# Fitting a minibinder to RPABC2

A glycine, the one amino acid with only a hydrogen for a side chain, lies in a helix at this site on RPABC2, a subunit shared by eukaryotic DNA-directed RNA polymerases I, II and III. The site also takes in a second helix and a long acidic loop.

Target sequence: MDDADYDNDDVGGDDFDDVDEDVDEDINQEEEADNIEIIAPGGAGGGGVPKSKRITTKYMTKYERARVLGTRALQIAMCAPIMVELDGETDPLQIAMKELKQKKIPIIIRRYLPDHSYEDWSIDELIMVDN

Starting binder, 73 residues: MFLLFNFKKETVYVVKGDKFIRLPSPNIELTYENIVGEKYAEELKRLVEKALKSKRPYIVFEVGGEEYAFLRA

Predicted structure:
């Protein structure tokens, strides 16, 4: 007997043992995949990896782009100050895209590494590609 | 609050119960069928309902050949 409860949930398994539900094949990925965090401007990087020792890509990933744009669009819809000149744009997502192209979004992306350290990247340090 | 983002179309929707609202308005509530069409509406519904039960802040899935991100905002 493997004490499958140890393997499964190690006794803490209760009403929220929903691991079986996550094996539903309709879900395309496990969700620890999102090891990024959105940090307000001026966030302290007390434990962050120095810029000279960063190991992650200089390119903004598509997941980071989606998270940044979605978060910023919501902020703009909630009347946050807009960082770019508008030429008729009223859609918060279009405004966020314009801000992103000009690298004016006041957000820092925190990328967590497997060893629990992290790299803080400001938007103006990232290279955006079409994908 | 949760958002649904389409990577290819670069559209974002606010999740509101079993409906969606494209930001900002015109305050039109959209159904699953409005987003992915009739064929894939049930699949999107299942994925969104499962994502809503998850405590994860960011889930990616594919429906109808297009990738979506379900985001906690």
């Amino acid at each position: 007997m493997d004490d499958a409860d140890y393997d499964n949930d190690d006794v803490g398994g209760d009403d929220f043992d929903d691991v079986d539900e996550d094996v539903d094949e309709d879900i395309n990925q496990e969700e620890e995949a999102d090891n990024i965090e959105i940090i307000a401007p001026g966030g302290a990087g007390g434990g962050g990896v120095p810029k000279s020792k960063r190991i992650t890509t200089k390119y903004m990933t598509k997941y980071e782009r989606a998270r940044v744009l979605g978060t910023r669009a919501l902020q703009i819809a909630m009347c946050a100050p807009i960082m770019v000149e508008l030429d008729g744009e009223t859609d918060p997502l279009q405004i966020a895209m314009k801000e992103l192209k000009q690298k004016k979004i006041p957000i820092i992306i925190r990328r967590y590494l497997p060893d629990h350290s992290y790299e803080d990247w400001s938007i103006d340090e990232l290279i955006m590609v079409d994908n | 609050m949760f958002l649904l983002f389409n990577f290819k179309k670069e559209t974002v929707y606010v999740v509101k119960g079993d409906k969606f609202i494209r930001l900002p308005s015109p305050n039109i509530e959209l159904t699953y069928e409005n987003i992915v069409g009739e064929k894939y509406a049930e699949e999107l519904k299942r994925l969104v309902e499962k994502a809503l039960k998850s405590k994860r802040p960011y889930i990616v899935f594919e429906v109808g050949g297009e990738e979506y991100a379900f985001l906690r905002a």

Nothing here was measured experimentally; both the structures and the effects on binding were computed. Each round applied one mutation to the template, meaning the best design up to that point.

## Round 1: Y58M

Once the binder underwent Y58M, its complex with the target was predicted to form far more readily. The starting design could not be placed reliably, so the tyrosine's contacts were unknown. The new loop methionine nestled against target A33, Y63 and R67 and made a backbone hydrogen bond to Q29. A flexible side chain may have fitted where a rigid ring could not. This variant became the template.

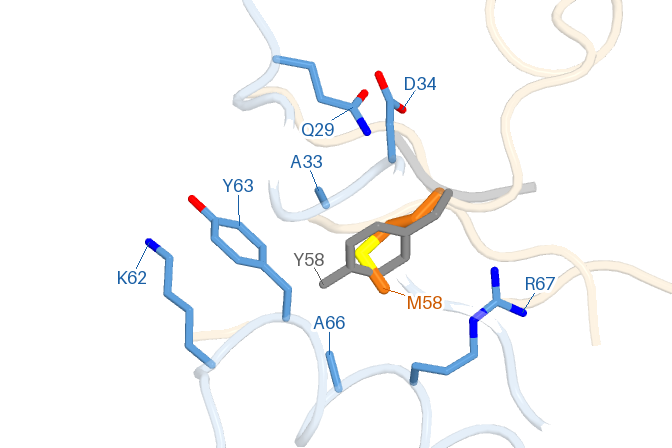
Y58M, with the old side chain gray, the new one orange, and target residues including Q29, A33, Y63 and R67 blue. The close-ups each come from a single predicted structure, whose polar contacts are dashed; some don't hold up in repeat predictions, and the text doesn't count them.

## Round 2: L23A

The L23A variant was modelled as a far worse binder than the template. The loop leucine had covered target A73 and A77; alanine met L93 instead, and contacts with target M97 and D34 disappeared elsewhere. Those small target alanines probably needed a longer hydrophobic partner to reach them.

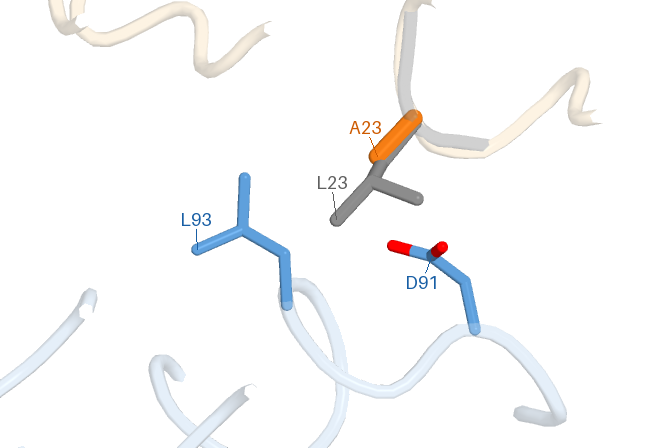
L23A near target D91 and L93, with the old binder laid onto the new pose.

## Round 3: L3H

After L3H, the predicted interface was far less stable. Leucine, in the binder's first strand, had rested on the target's helical glycine, G70. With histidine, no trustworthy arrangement of the complex emerged. Glycine leaves a shallow hollow on a helix, which may have suited a hydrocarbon better than a polar ring.

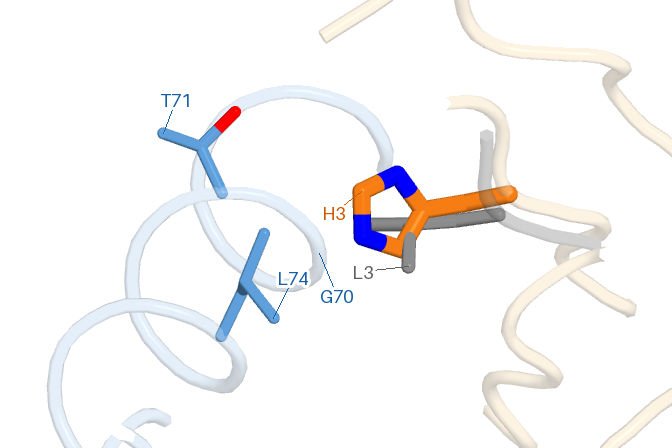
L3H beside target G70, T71 and L74.

## Round 4: V14I

Applied to this binder, V14I was predicted to be roughly neutral. Valine in the second strand only grazed target L74, whereas the longer isoleucine settled against it. The closer fit brought no clear benefit, and valine stayed.

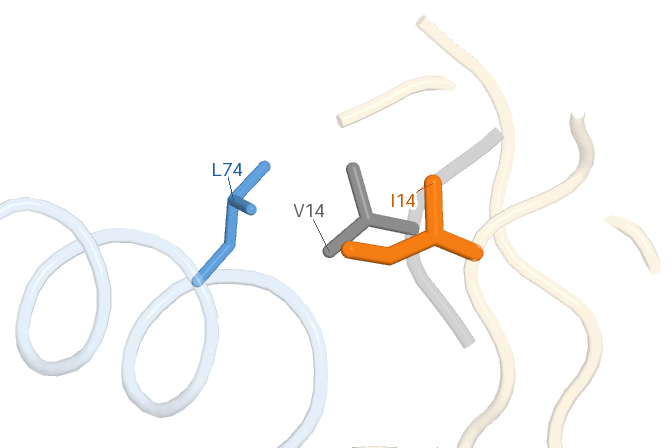
V14I beside target L74.

## Round 5: L71F

The takeaway for L71F was that computed binding improved. Leucine in the fifth strand had leaned on target R67, while phenylalanine spread across A66, R67 and G70. Covering these small helix residues with a flat ring apparently outweighed losses elsewhere, including the salt bridge from binder R56 to target D34. The template took on L71F.

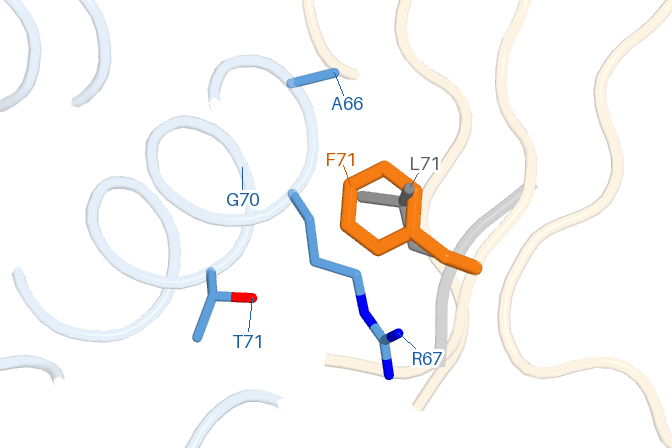
L71F with target A66, R67, G70 and T71.

## Round 6: R46K

In the R46K variant, the binder's modelled hold was essentially unchanged. Arginine in the second helix had formed salt bridges with target D24 and D26, but lysine found no lasting partner. Binder K50 picked up a bridge to target D26, perhaps compensating. Arginine was retained.

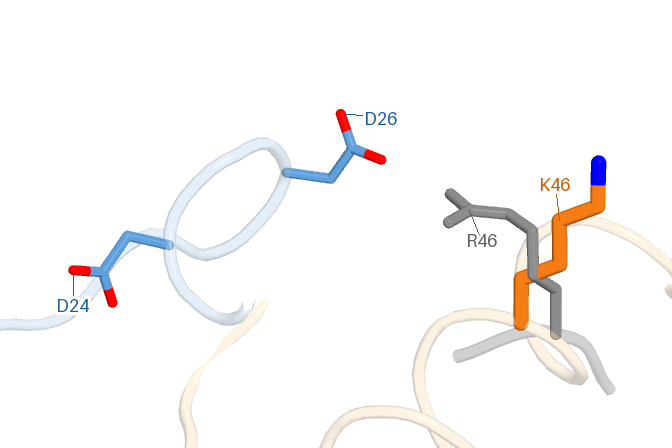
R46K near target D24 and D26.

## Round 7: F7R

With F7R, the complex was expected to form much less readily. The loop phenylalanine had lain against target K62, Y63 and A66. Arginine kept only K62, bringing like charges together, and binder E67 lost its salt bridge to that same lysine. Repulsion and lost packing probably both contributed.

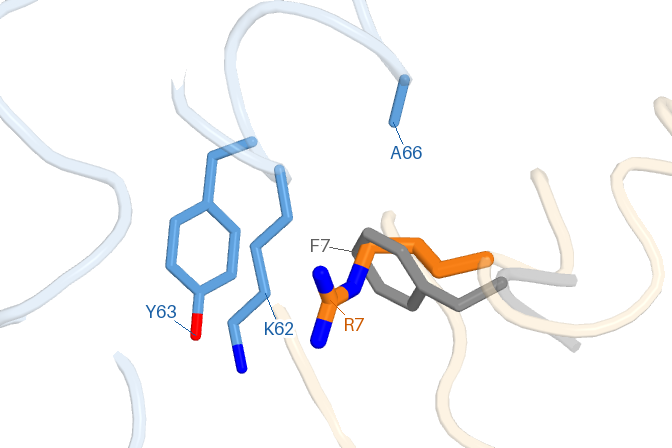
F7R with target K62, Y63 and A66.

## Round 8: K50E

The K50E variant was computed to be about as good a binder as the template. The helical lysine had touched target I27 and paired with D24; glutamate engaged neither. Backbone hydrogen bonds to target Q29 also went, although a restored bridge from binder R56 to target D34 may have offset the losses. The mutation was not kept.

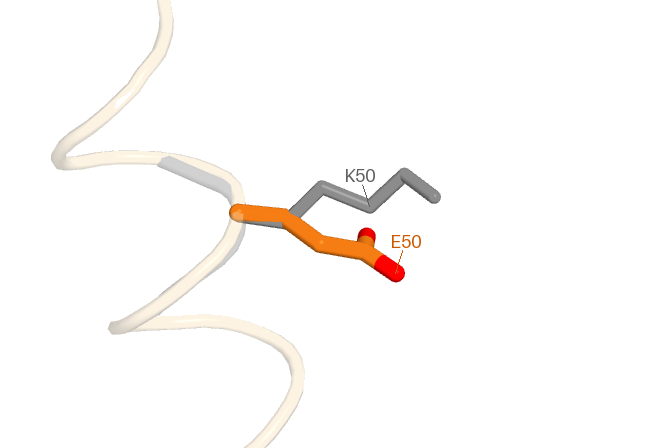
K50E, with the old binder laid onto the new pose and no target residue close enough to draw.

## Round 9: F71D

The modelled interface after F71D was less stable. Aspartate formed a salt bridge with target R67 but gave up the ring's contacts with A66 and G70. Together with the earlier leucine, this suggested that covering the helix mattered more here than matching its charge.

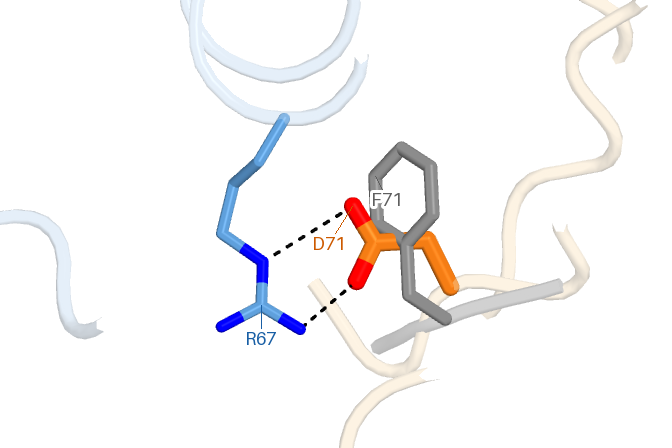
F71D beside target R67, with the old binder superimposed on the new pose.

## Round 10: E10F

E10F was predicted to be detrimental to binding. Glutamate in the second strand had paired with target R65 and touched M97. Phenylalanine lay against R65 and L69 instead, and backbone hydrogen bonds to target Q29 were lost. At this position, complementary charge seemed worth more than added hydrophobic surface.

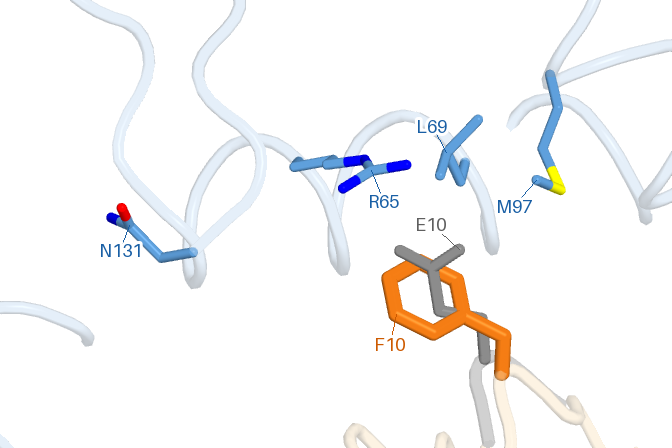
E10F among target R65, L69, M97 and N131.

## Round 11: M1P

For M1P, the upshot was better predicted binding. Both methionine and proline rested on target L74, so the local contact did not explain the gain, though proline may have stiffened the chain's end. Farther away, binder R56 gained salt bridges to target D22 and D34, and binder K50 reached target E21. M1P joined the template.

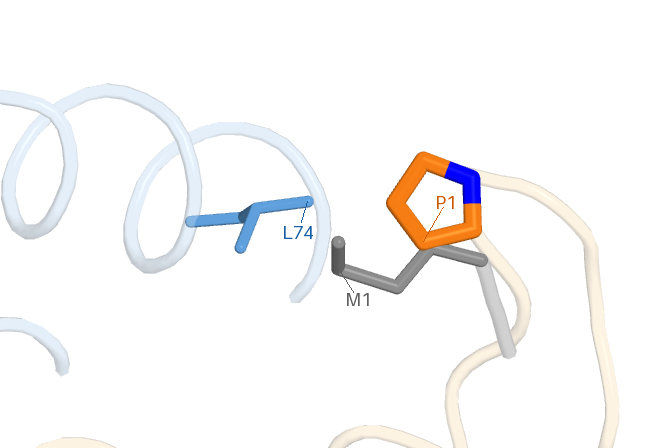
M1P beside target L74.

## Round 12: V60I

In the V60I variant, the computed grip on the target stayed about the same. Either residue, in the fourth strand, touched target Y63 and made backbone hydrogen bonds with N28 and Q29. Isoleucine added packing against N28, but the shared contacts probably mattered more. Valine remained.

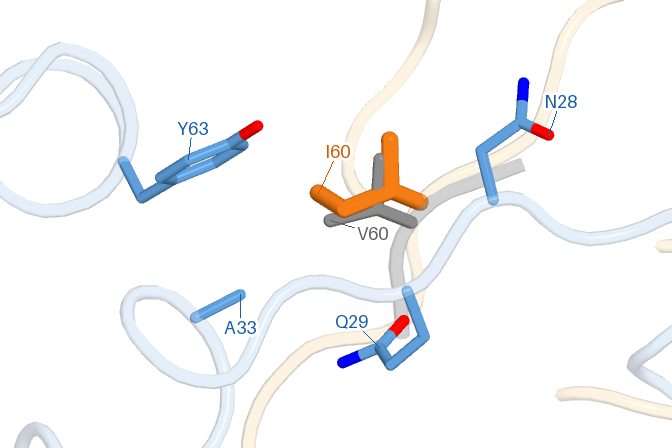
V60I with target N28, Q29, A33 and Y63.

## Round 13: E43R

When the binder underwent E43R, the complex was predicted to form about as readily as before. The helical glutamate had sat near the like-charged target D26, and arginine turned that encounter into a salt bridge. Losses elsewhere, including the bridge from binder R56 to target D22, may have cancelled the benefit. The template did not change.

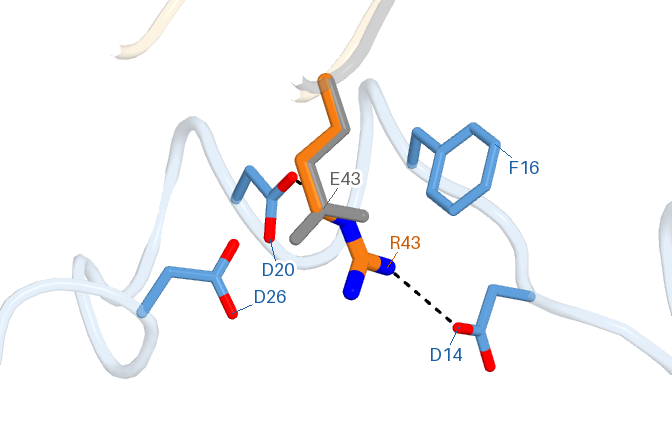
E43R with target D14, F16, D20 and D26, the old binder overlaid on the new pose.

## Round 14: F5I

Against this target, the F5I variant was a far poorer predicted binder than the template. Phenylalanine in the first strand had pressed against target A66 and L69, whereas isoleucine merely brushed A66 and G70. The binder shifted, shedding contacts with target K62, D91 and P92. The ring may have helped seat the whole binder.

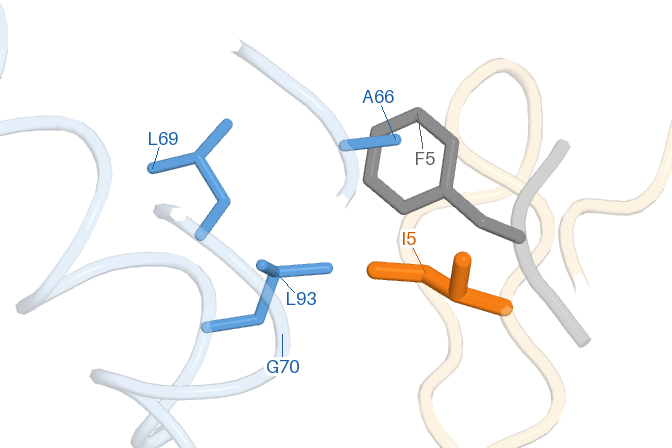
F5I with target A66, L69, G70 and L93.

## Round 15: F5W

After F5W, the computed interface was about as stable as before. Tryptophan preserved the contacts with target A66 and L69 and extended to L93. A larger aromatic ring thus appeared acceptable without being an advantage, and phenylalanine stayed.

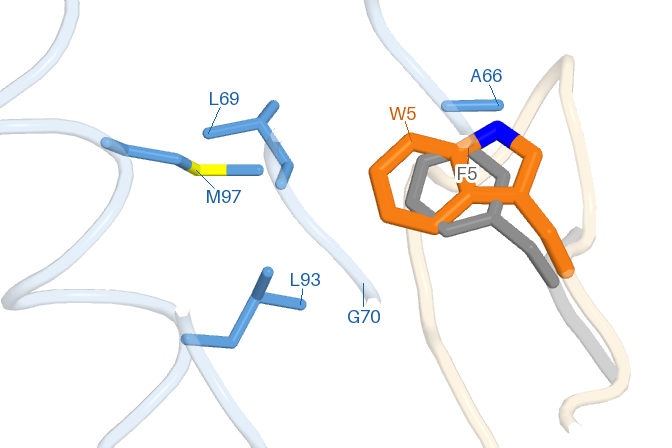
F5W with target A66, L69, G70, L93 and M97.

## Round 16: F61Y

Applied to the template, F61Y was expected to harm binding. Phenylalanine in the fourth strand had leaned on target I27, but tyrosine held no stable contact, and binder L23 lost touch with target A77 and P92. The added hydroxyl may have been a poor match for this hydrophobic spot.

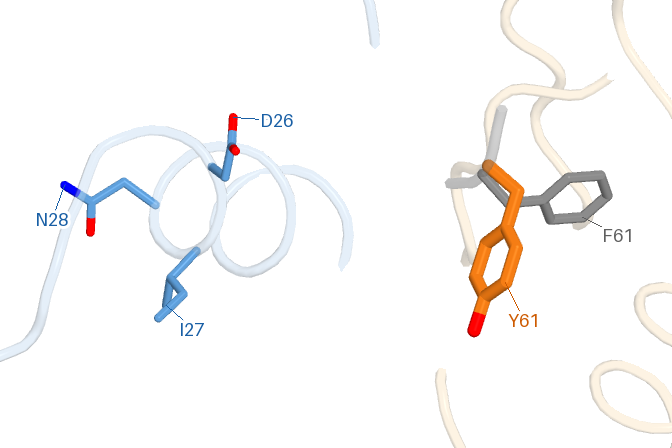
F61Y near target D26, I27 and N28.

## Round 17: F61K

The takeaway for F61K was that modelled binding deteriorated. Lysine also let go of target I27, the binder moved, and its R46 lost the bridges to target D24 and D26. Despite the acidic surroundings, both replacements pointed to a preference for a nonpolar side chain.

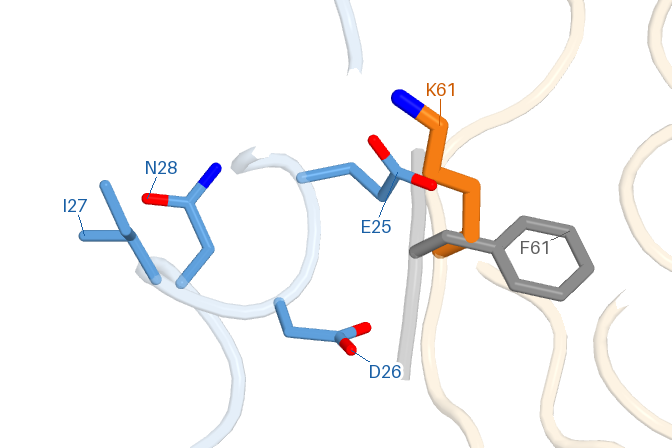
F61K near target E25, D26, I27 and N28.

## Round 18: F5S

In the F5S variant, the binder's predicted hold was weaker. Serine lost target L69 and only skimmed A66, while binder V12 gained contact with target G70. This again suggested a need for an aromatic ring. The contacts did not settle why serine cost less than isoleucine.

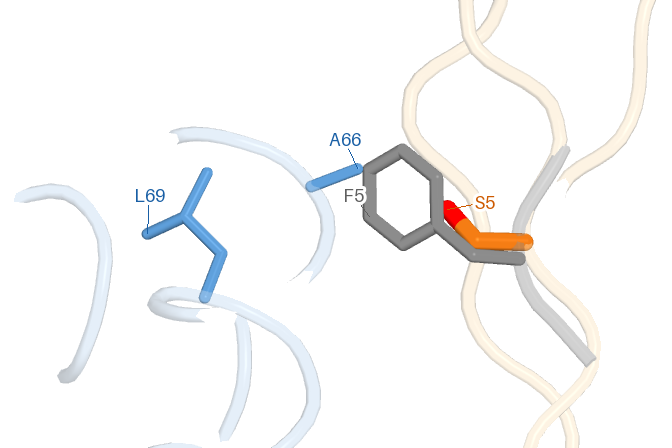
F5S beside target A66 and L69.

## Round 19: G64N

With G64N, the complex was expected to form about as readily as with the template. Neither residue at this binder loop position engaged the target consistently. Contacts with target E21 and D22 lapsed elsewhere at little apparent cost, and glycine was kept.

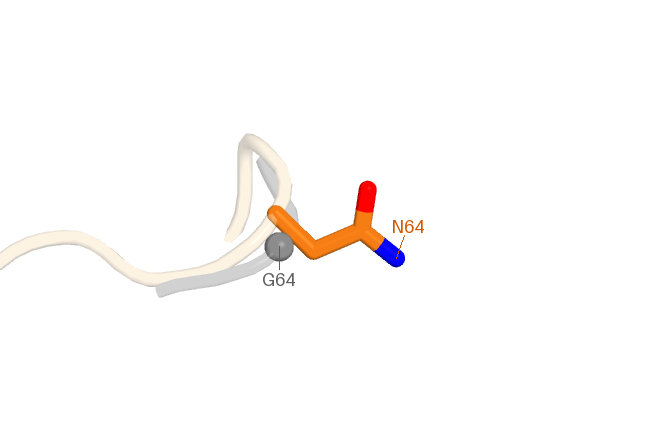
G64N, with no target residue near enough to be drawn.

## The resulting design

The best design was Y58M+L71F+M1P, predicted to bind far better than the start, with a confidently modelled interface.

Final sequence: PFLLFNFKKETVYVVKGDKFIRLPSPNIELTYENIVGEKYAEELKRLVEKALKSKRPMIVFEVGGEEYAFFRA

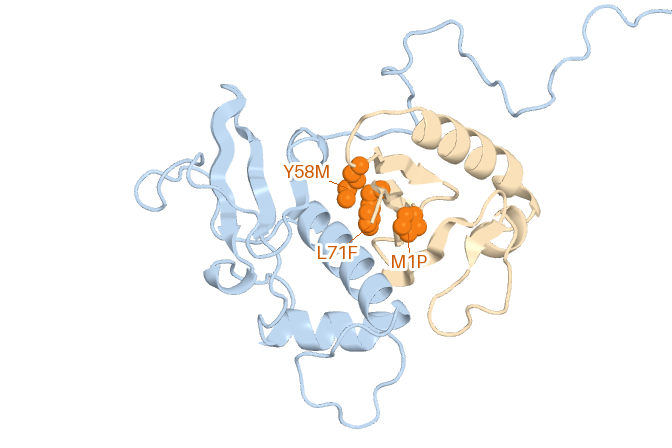
The whole final complex, with the target pale blue, the binder pale orange, and side chains that differ from the start as orange spheres.

## What this target wants from a binder

The predictions favored hydrophobic cover along the target helix running from K62 to A77. On the binder, that meant an aromatic ring at position 5, phenylalanines at 7 and 71, and leucines at 3 and 23, all facing the helix's small glycine or alanine residues. Methionine was preferred to tyrosine at binder position 58, and proline to methionine at position 1.

Along the acidic loop, the favored model paired the backbone of binder V60 and E62 with that of target N28 and D26, and set the nonpolar binder F61 against target I27. Individual salt bridges from binder positions 43, 46 and 50 seemed negotiable, whereas glutamate at 10, opposite target R65, fared better than phenylalanine.

The predictions argued against shrinking binder positions 5 or 23, and against polar or charged replacements at 3, 7, 61 and 71, even when the replacement offered a salt bridge.